A phenylalanine on a target helix, lying near a strand that pairs with the binder, marks this site on a DUF1828 domain-containing protein from Anaerobutyricum hallii. The binder is a 92-residue minibinder.

Target: MRLEGETVLFTDDGYTLNPLYMTGLQLAPAQKKALDSILRQYGVTLNGNALETKSSIETFAQRKHLFLQAIMRVDAFLSDVCLMT

Starting binder: SPLPPNIVVVKISIKAKKASPEQINRLLDLLIADPDVSEETKAAARAVKAGKRPPPARKIDDREAYLAAMVRRSKDGKDITLDIYLAVPPLN

Predicted structure:
Amino acid sequence: MRLEGETVLFTDDGYTLNPLYMTGLQLAPAQKKALDSILRQYGVTLNGNALETKSSIETFAQRKHLFLQAIMRVDAFLSDVCLMT
Amino acid sequence: SPLPPNIVVVKISIKAKKASPEQINRLLDLLIADPDVSEETKAAARAVKAGKRPPPARKIDDREAYLAAMVRRSKDGKDITLDIYLAVPPLN
Repeated sequence: MRLEGETVLFTDDGYTLNPLYMTGLQLAPAQKKALDSILRQYGVTLNGNALETKSSIETFAQRKHLFLQAIMRVDAFLSDVCLMT
Repeated sequence: SPLPPNIVVVKISIKAKKASPEQINRLLDLLIADPDVSEETKAAARAVKAGKRPPPARKIDDREAYLAAMVRRSKDGKDITLDIYLAVPPLN
């Protein structure tokens, strides 16, 4: 018997966004929308400052790669934001 | 010490809830086989698989420390949490 479920949670526990907030930088509304668009593209959600995605055990490797790509894309986005401020 | 050039350190926590013992063992095997997972994390996964307590994870206070693993298992054995630090090349 196999039931697909989302038994695996990937989270960075806020590790990607926390450096931004420790510098006191806040995203403008347009920047928040851009971040949300990136996250939706990768199927990633926010829980507070934590980036999260879920997988089944069967989709673990694929979700790991996508989550890693999402984190690197968000990191590049934040670097661009810091340069503009 | 400073990070090696062209390395981005990423922290990922992997949590499995309401998993059967068979599903937990399969997840641990996937982590042990994954070339992106640190040897410290693989050692912790192997210890959990063998019914041993993994060593306490080295605390990471900043981004200069890129090797850490913490493996936590619930008292009933149905939940597992892994904290993984992955060293990856930059996208560009």

All structures here are computer models, and every effect on binding is predicted from them, not measured. Each step changes the parent sequence, meaning the best binder so far.

## Step 1: I60L

What does I60L do in a binder loop?

Prediction: Affinity is essentially unchanged. Isoleucine only grazes target Y15, and leucine finds no lasting partner. The parent sequence stays.

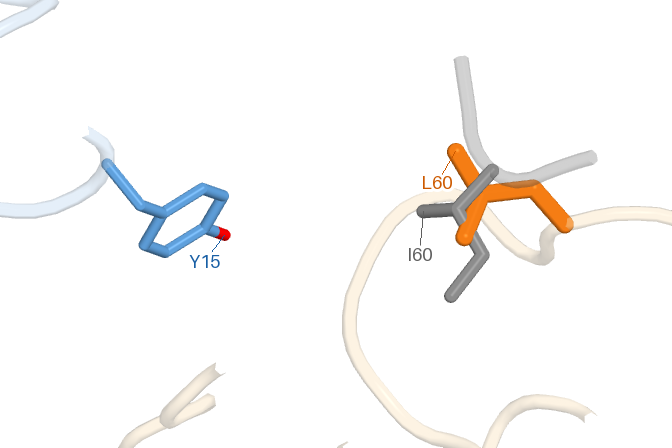
I60L near target Y15, with the old side chain gray, the new one orange and target residues blue. Throughout, dashed lines are the polar contacts of just the one model drawn; the description keeps to bonds found in a majority of the models.

## Step 2: S13T

How does S13T fare in the binder's first strand?

Prediction: Expected binding is about the same, so serine stays. It pairs backbones with target T11 and hydrogen-bonds to target D13. The variant's placement is too uncertain to say whether threonine does likewise.

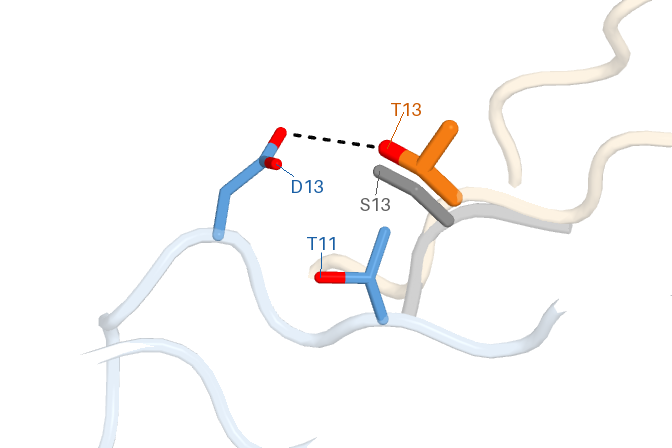
S13T beside target T11 and D13.

## Step 3: I12L and L30F

What follows from I12L in that strand and L30F in the first helix?

Prediction: Computed affinity holds level. Position 12 adds target F10 and K64 to its F67 contact, and position 30 still meets target F60. Binder D36 loses its salt bridge to target K64, perhaps offsetting the extra packing. Neither change is kept.

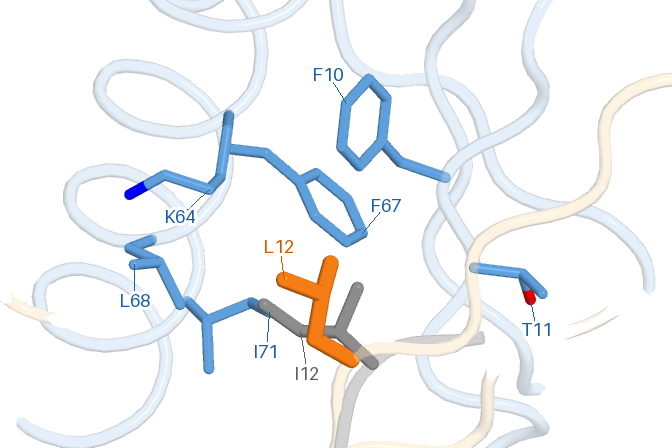
I12L among target F10, K64, F67, L68 and I71.

## Step 4: L91M

Does L91M matter, near the binder's C-terminus?

Prediction: The variant is a comparable predicted binder. Methionine keeps leucine's contact with target M72 and also reaches A76, without evident benefit. Leucine stays.

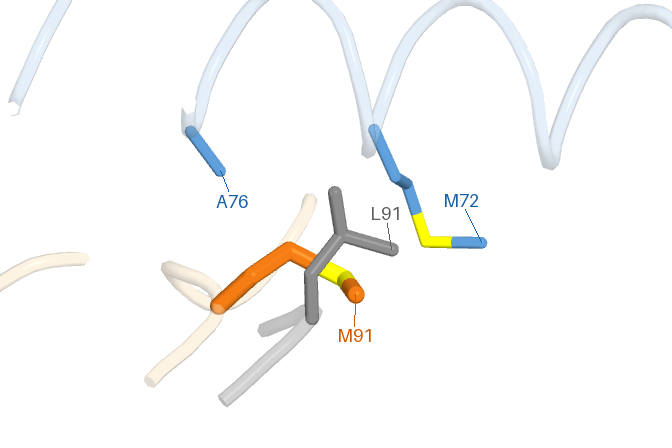
L91M by target M72 and A76, with the old binder overlaid on the new pose.

## Step 5: R63K

What about R63K, in a binder loop?

Prediction: Expected affinity hardly moves. Both side chains are positive, and neither holds a target contact. The change is dropped.

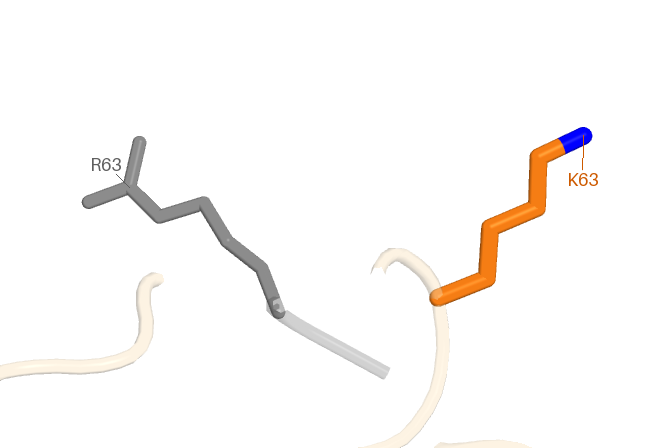
R63K, with the old binder overlaid on the new pose and no target residue close enough to draw.

## Step 6: A16V and L86K

What do A16V and L86K do in the first and third strands?

Prediction: Predicted affinity rises sharply. Alanine only brushes target T7, whereas valine, well suited to strands, rests against target V8. Lysine preserves leucine's contact with target L68. Binder K17 loses its backbone bond to target T7, but the new hydrophobic packing may outweigh that. Neither change is tested alone, and both enter the parent sequence.

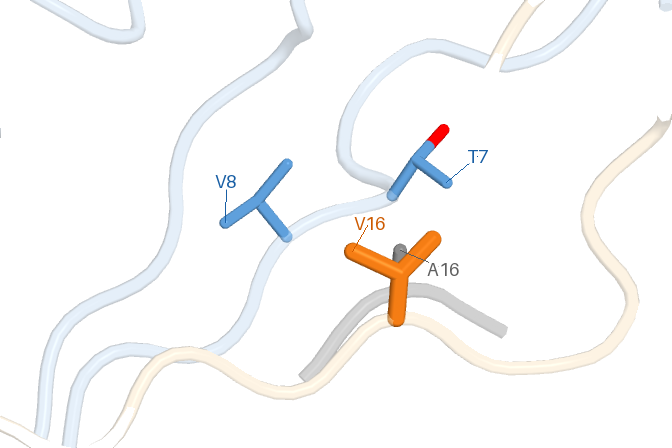
A16V beside target T7 and V8.

## Step 7: Q23N

What happens with Q23N in the first helix?

Prediction: This is a better predicted binder, and the change is kept. Glutamine lies against target I57, while the shorter asparagine touches and hydrogen-bonds to target E6, plausibly a better partner for an amide.

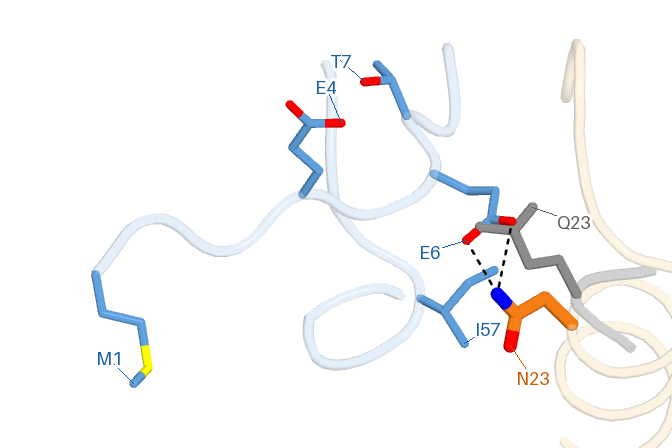
Q23N near target E6, T7 and I57.

## Step 8: S13T, I14T and A19M

How do the strand changes S13T and I14T combine with A19M in the following loop?

Prediction: Computed affinity falls steeply, and all are discarded. In the parent sequence, S13 pairs with target T11, I14 lies against target F10 and F60, and A19 skims target E6. The variant cannot be placed reliably. Putting polar threonine against aromatic rings is one possible cause.

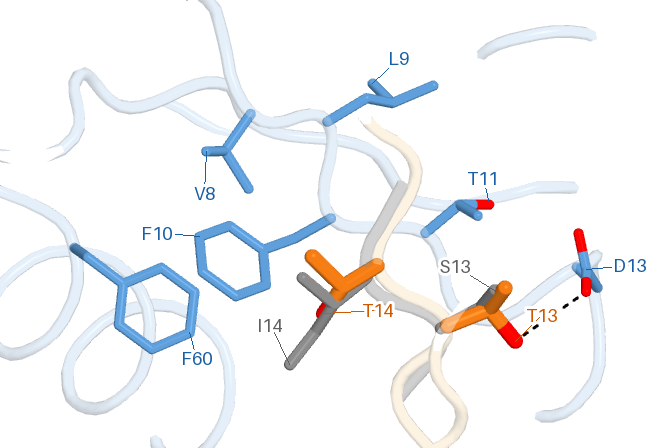
S13T and I14T near target F10, T11, D13 and F60.

## Step 9: K11R

What comes of K11R in the first strand?

Prediction: The variant is expected to be a much weaker binder, so lysine stays. Arginine retains the salt bridge to target D13 and the contact with target Y15, though it packs less on D13 and binder Y85 leaves Y15. Its broader tip may fit badly.

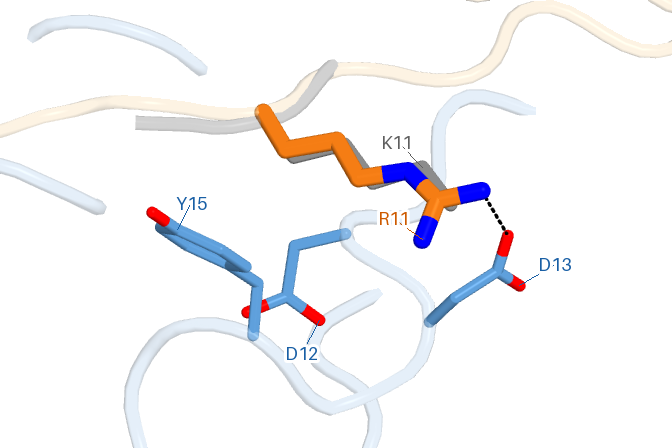
K11R beside target D12, D13 and Y15.

## Step 10: V37F

What does V37F do in the loop after the first helix?

Prediction: Predicted affinity rises, and the change joins the parent sequence. Valine scarcely reaches target K64, whereas phenylalanine lies against both K64 and F60, probably filling spare room. Binder D36 regains its salt bridge to target K64, and binder L30 shifts from target F60 to I57.

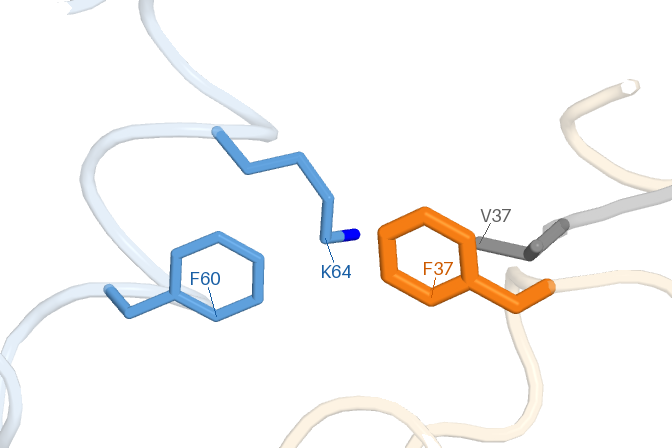
V37F with target F60 and K64.

## Step 11: V8M

How does V8M fare in the binder's first strand?

Prediction: It gives a far poorer predicted binder and is dropped. Valine only grazes target D75, while methionine packs against D75 and M72. The added contact does not explain the loss, though valine may support the strand better.

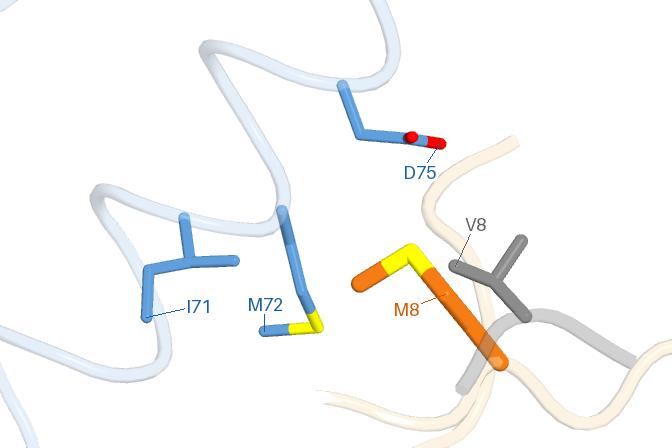
V8M near target I71, M72 and D75.

## Step 12: D34K and P89R

What follows from D34K in a loop and P89R in the third strand?

Prediction: Expected affinity falls, and neither is kept. Aspartate forms a salt bridge with target K64, whereas lysine merely brushes target A61. Position 89 skims target M72 either way. The charge reversal is the likelier cause, though it is not isolated.

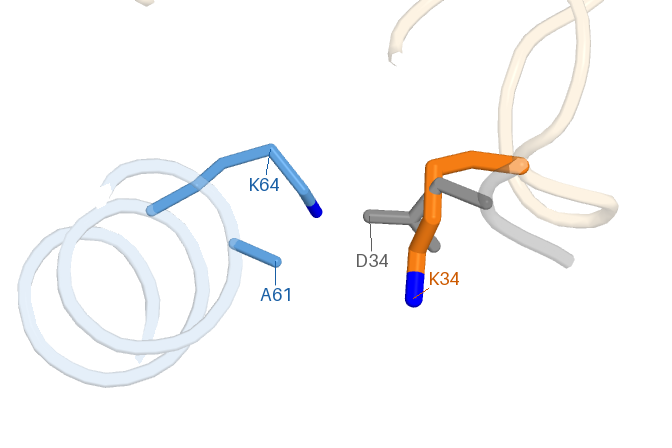
D34K near target A61 and K64.

## Step 13: K11I

What does K11I do in the first strand?

Prediction: Computed affinity drops heavily, so lysine stays. Isoleucine still touches target Y15 but cannot form the salt bridge to target D13. Since arginine keeps that bridge and also fares badly, lysine's shape probably matters alongside its charge.

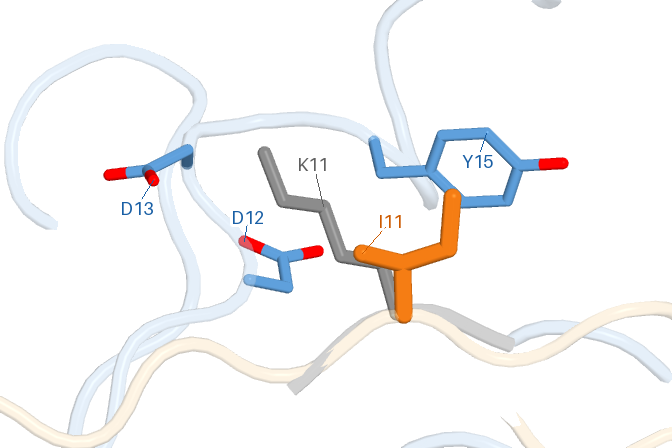
K11I beside target D12, D13 and Y15.

## Step 14: I12S, V16R and R26Y

What happens with I12S and V16R in the first strand, plus R26Y in the first helix?

Prediction: A much weaker binder is expected, and none is kept. In the parent sequence, I12 meets target F67, L68 and I71, V16 meets target V8, and R26 touches target I57 and salt-bridges to E58. The variant has no dependable pose, but polar replacements plausibly spoil the strand's hydrophobic packing.

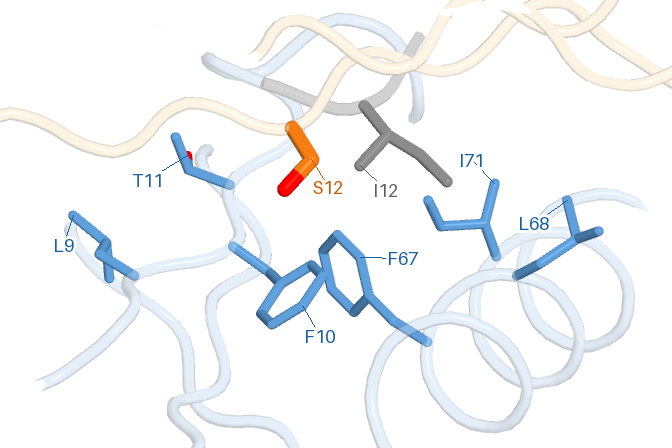
I12S near target F67, L68 and I71, with the variant overlaid on the earlier pose.

## Step 15: K11R

How does K11R fare now that the binder carries F37?

Prediction: Predicted affinity again falls sharply, and lysine remains. Arginine preserves the target D13 salt bridge and Y15 contact, so the contacts leave the loss unexplained.

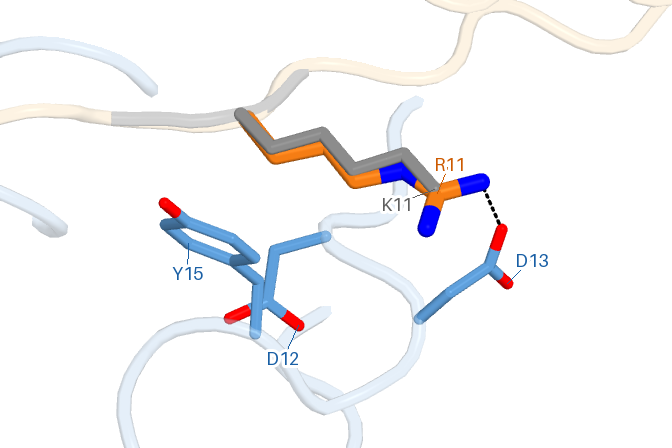
K11R with target D12, D13 and Y15.

## Step 16: L30V

What comes of L30V in the first helix?

Prediction: The variant is expected to be a stronger binder and becomes the parent sequence. Leucine leans on target I57, while valine settles against target F60. Binder L27 also reaches target V8, suggesting that the smaller side chain lets the helix seat better.

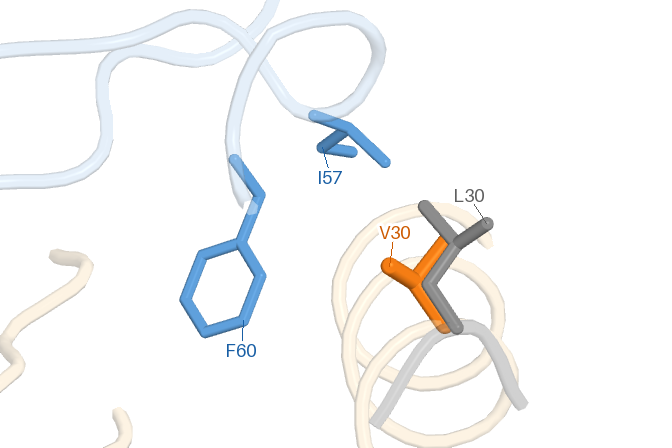
L30V near target I57 and F60.

## Step 17: S13T and A19M

What do S13T and A19M do with binder I14 intact?

Prediction: The result is a far poorer predicted binder, and both are dropped. Threonine keeps the pairing with target T11 and hydrogen-bonds to D13. Methionine adds target I57 to alanine's E6 contact. Binder Y66 and L91 lose touch with target K64 and A76 respectively, but the contacts offer no clear cause.

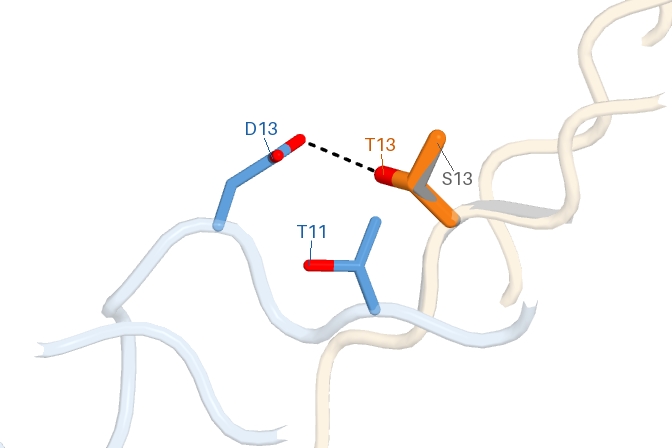
S13T next to target T11 and D13.

## Step 18: A19M, A69M and P90R

How does A19M fare with A69M in the second strand and P90R near the C-terminus?

Prediction: Computed affinity rises, and all are kept. Methionine 19 extends from target E6 to G5 and I57. Position 69 has no lasting target contact either way. Unlike proline, arginine engages the target, salt-bridging to D75 and hydrogen-bonding to S79. Credit cannot be divided, but the gain casts suspicion on S13T in step 17, despite its neutral showing in step 2.

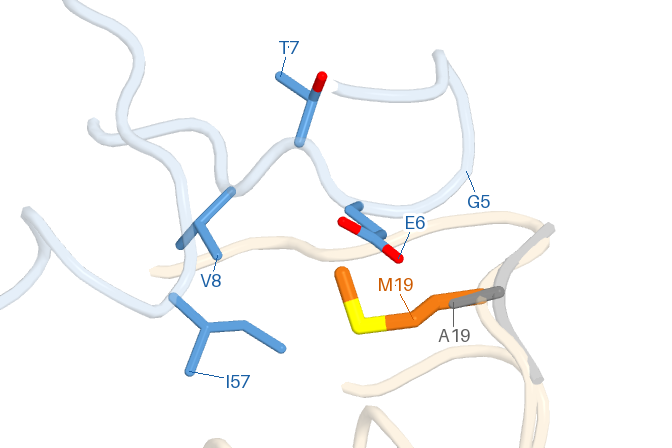
A19M near target G5, E6 and I57.

## What the target wants

Step 18 gives the best design, a far better predicted binder than the start: SPLPPNIVVVKISIKVKKMSPENINRLLDVLIADPDFSEETKAAARAVKAGKRPPPARKIDDREAYLAMMVRRSKDGKDITLDIYKAVPRLN

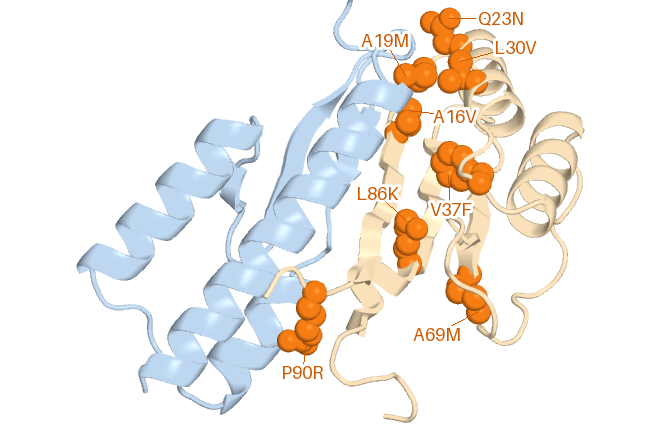
The final complex, target pale blue and binder pale orange, with side chains that differ from the start as orange spheres.

The predictions favor a binder strand whose S13 and K15 pair backbones with target T11 and L9. Its hydrophobic V10, I12, I14 and V16 cover target I71, F67, F10 and V8. Around target F60, they favor a compact valine at binder position 30 and an aromatic ring at 37.

Among polar residues, they favor lysine at 11 for target D13, aspartates at 34 and 36 for target K64, and asparagine at 23, although its hydrogen bond to target E6 is absent from the final model. Arginine at 90 complements target D75, but is tested only in combination.

They disfavor arginine or isoleucine at binder position 11 and methionine at 8. Less certainly, they argue against threonine at 13, polar residues at 12, 14 or 16, and a positive charge at 34. Extra contacts alone do not ensure higher predicted affinity.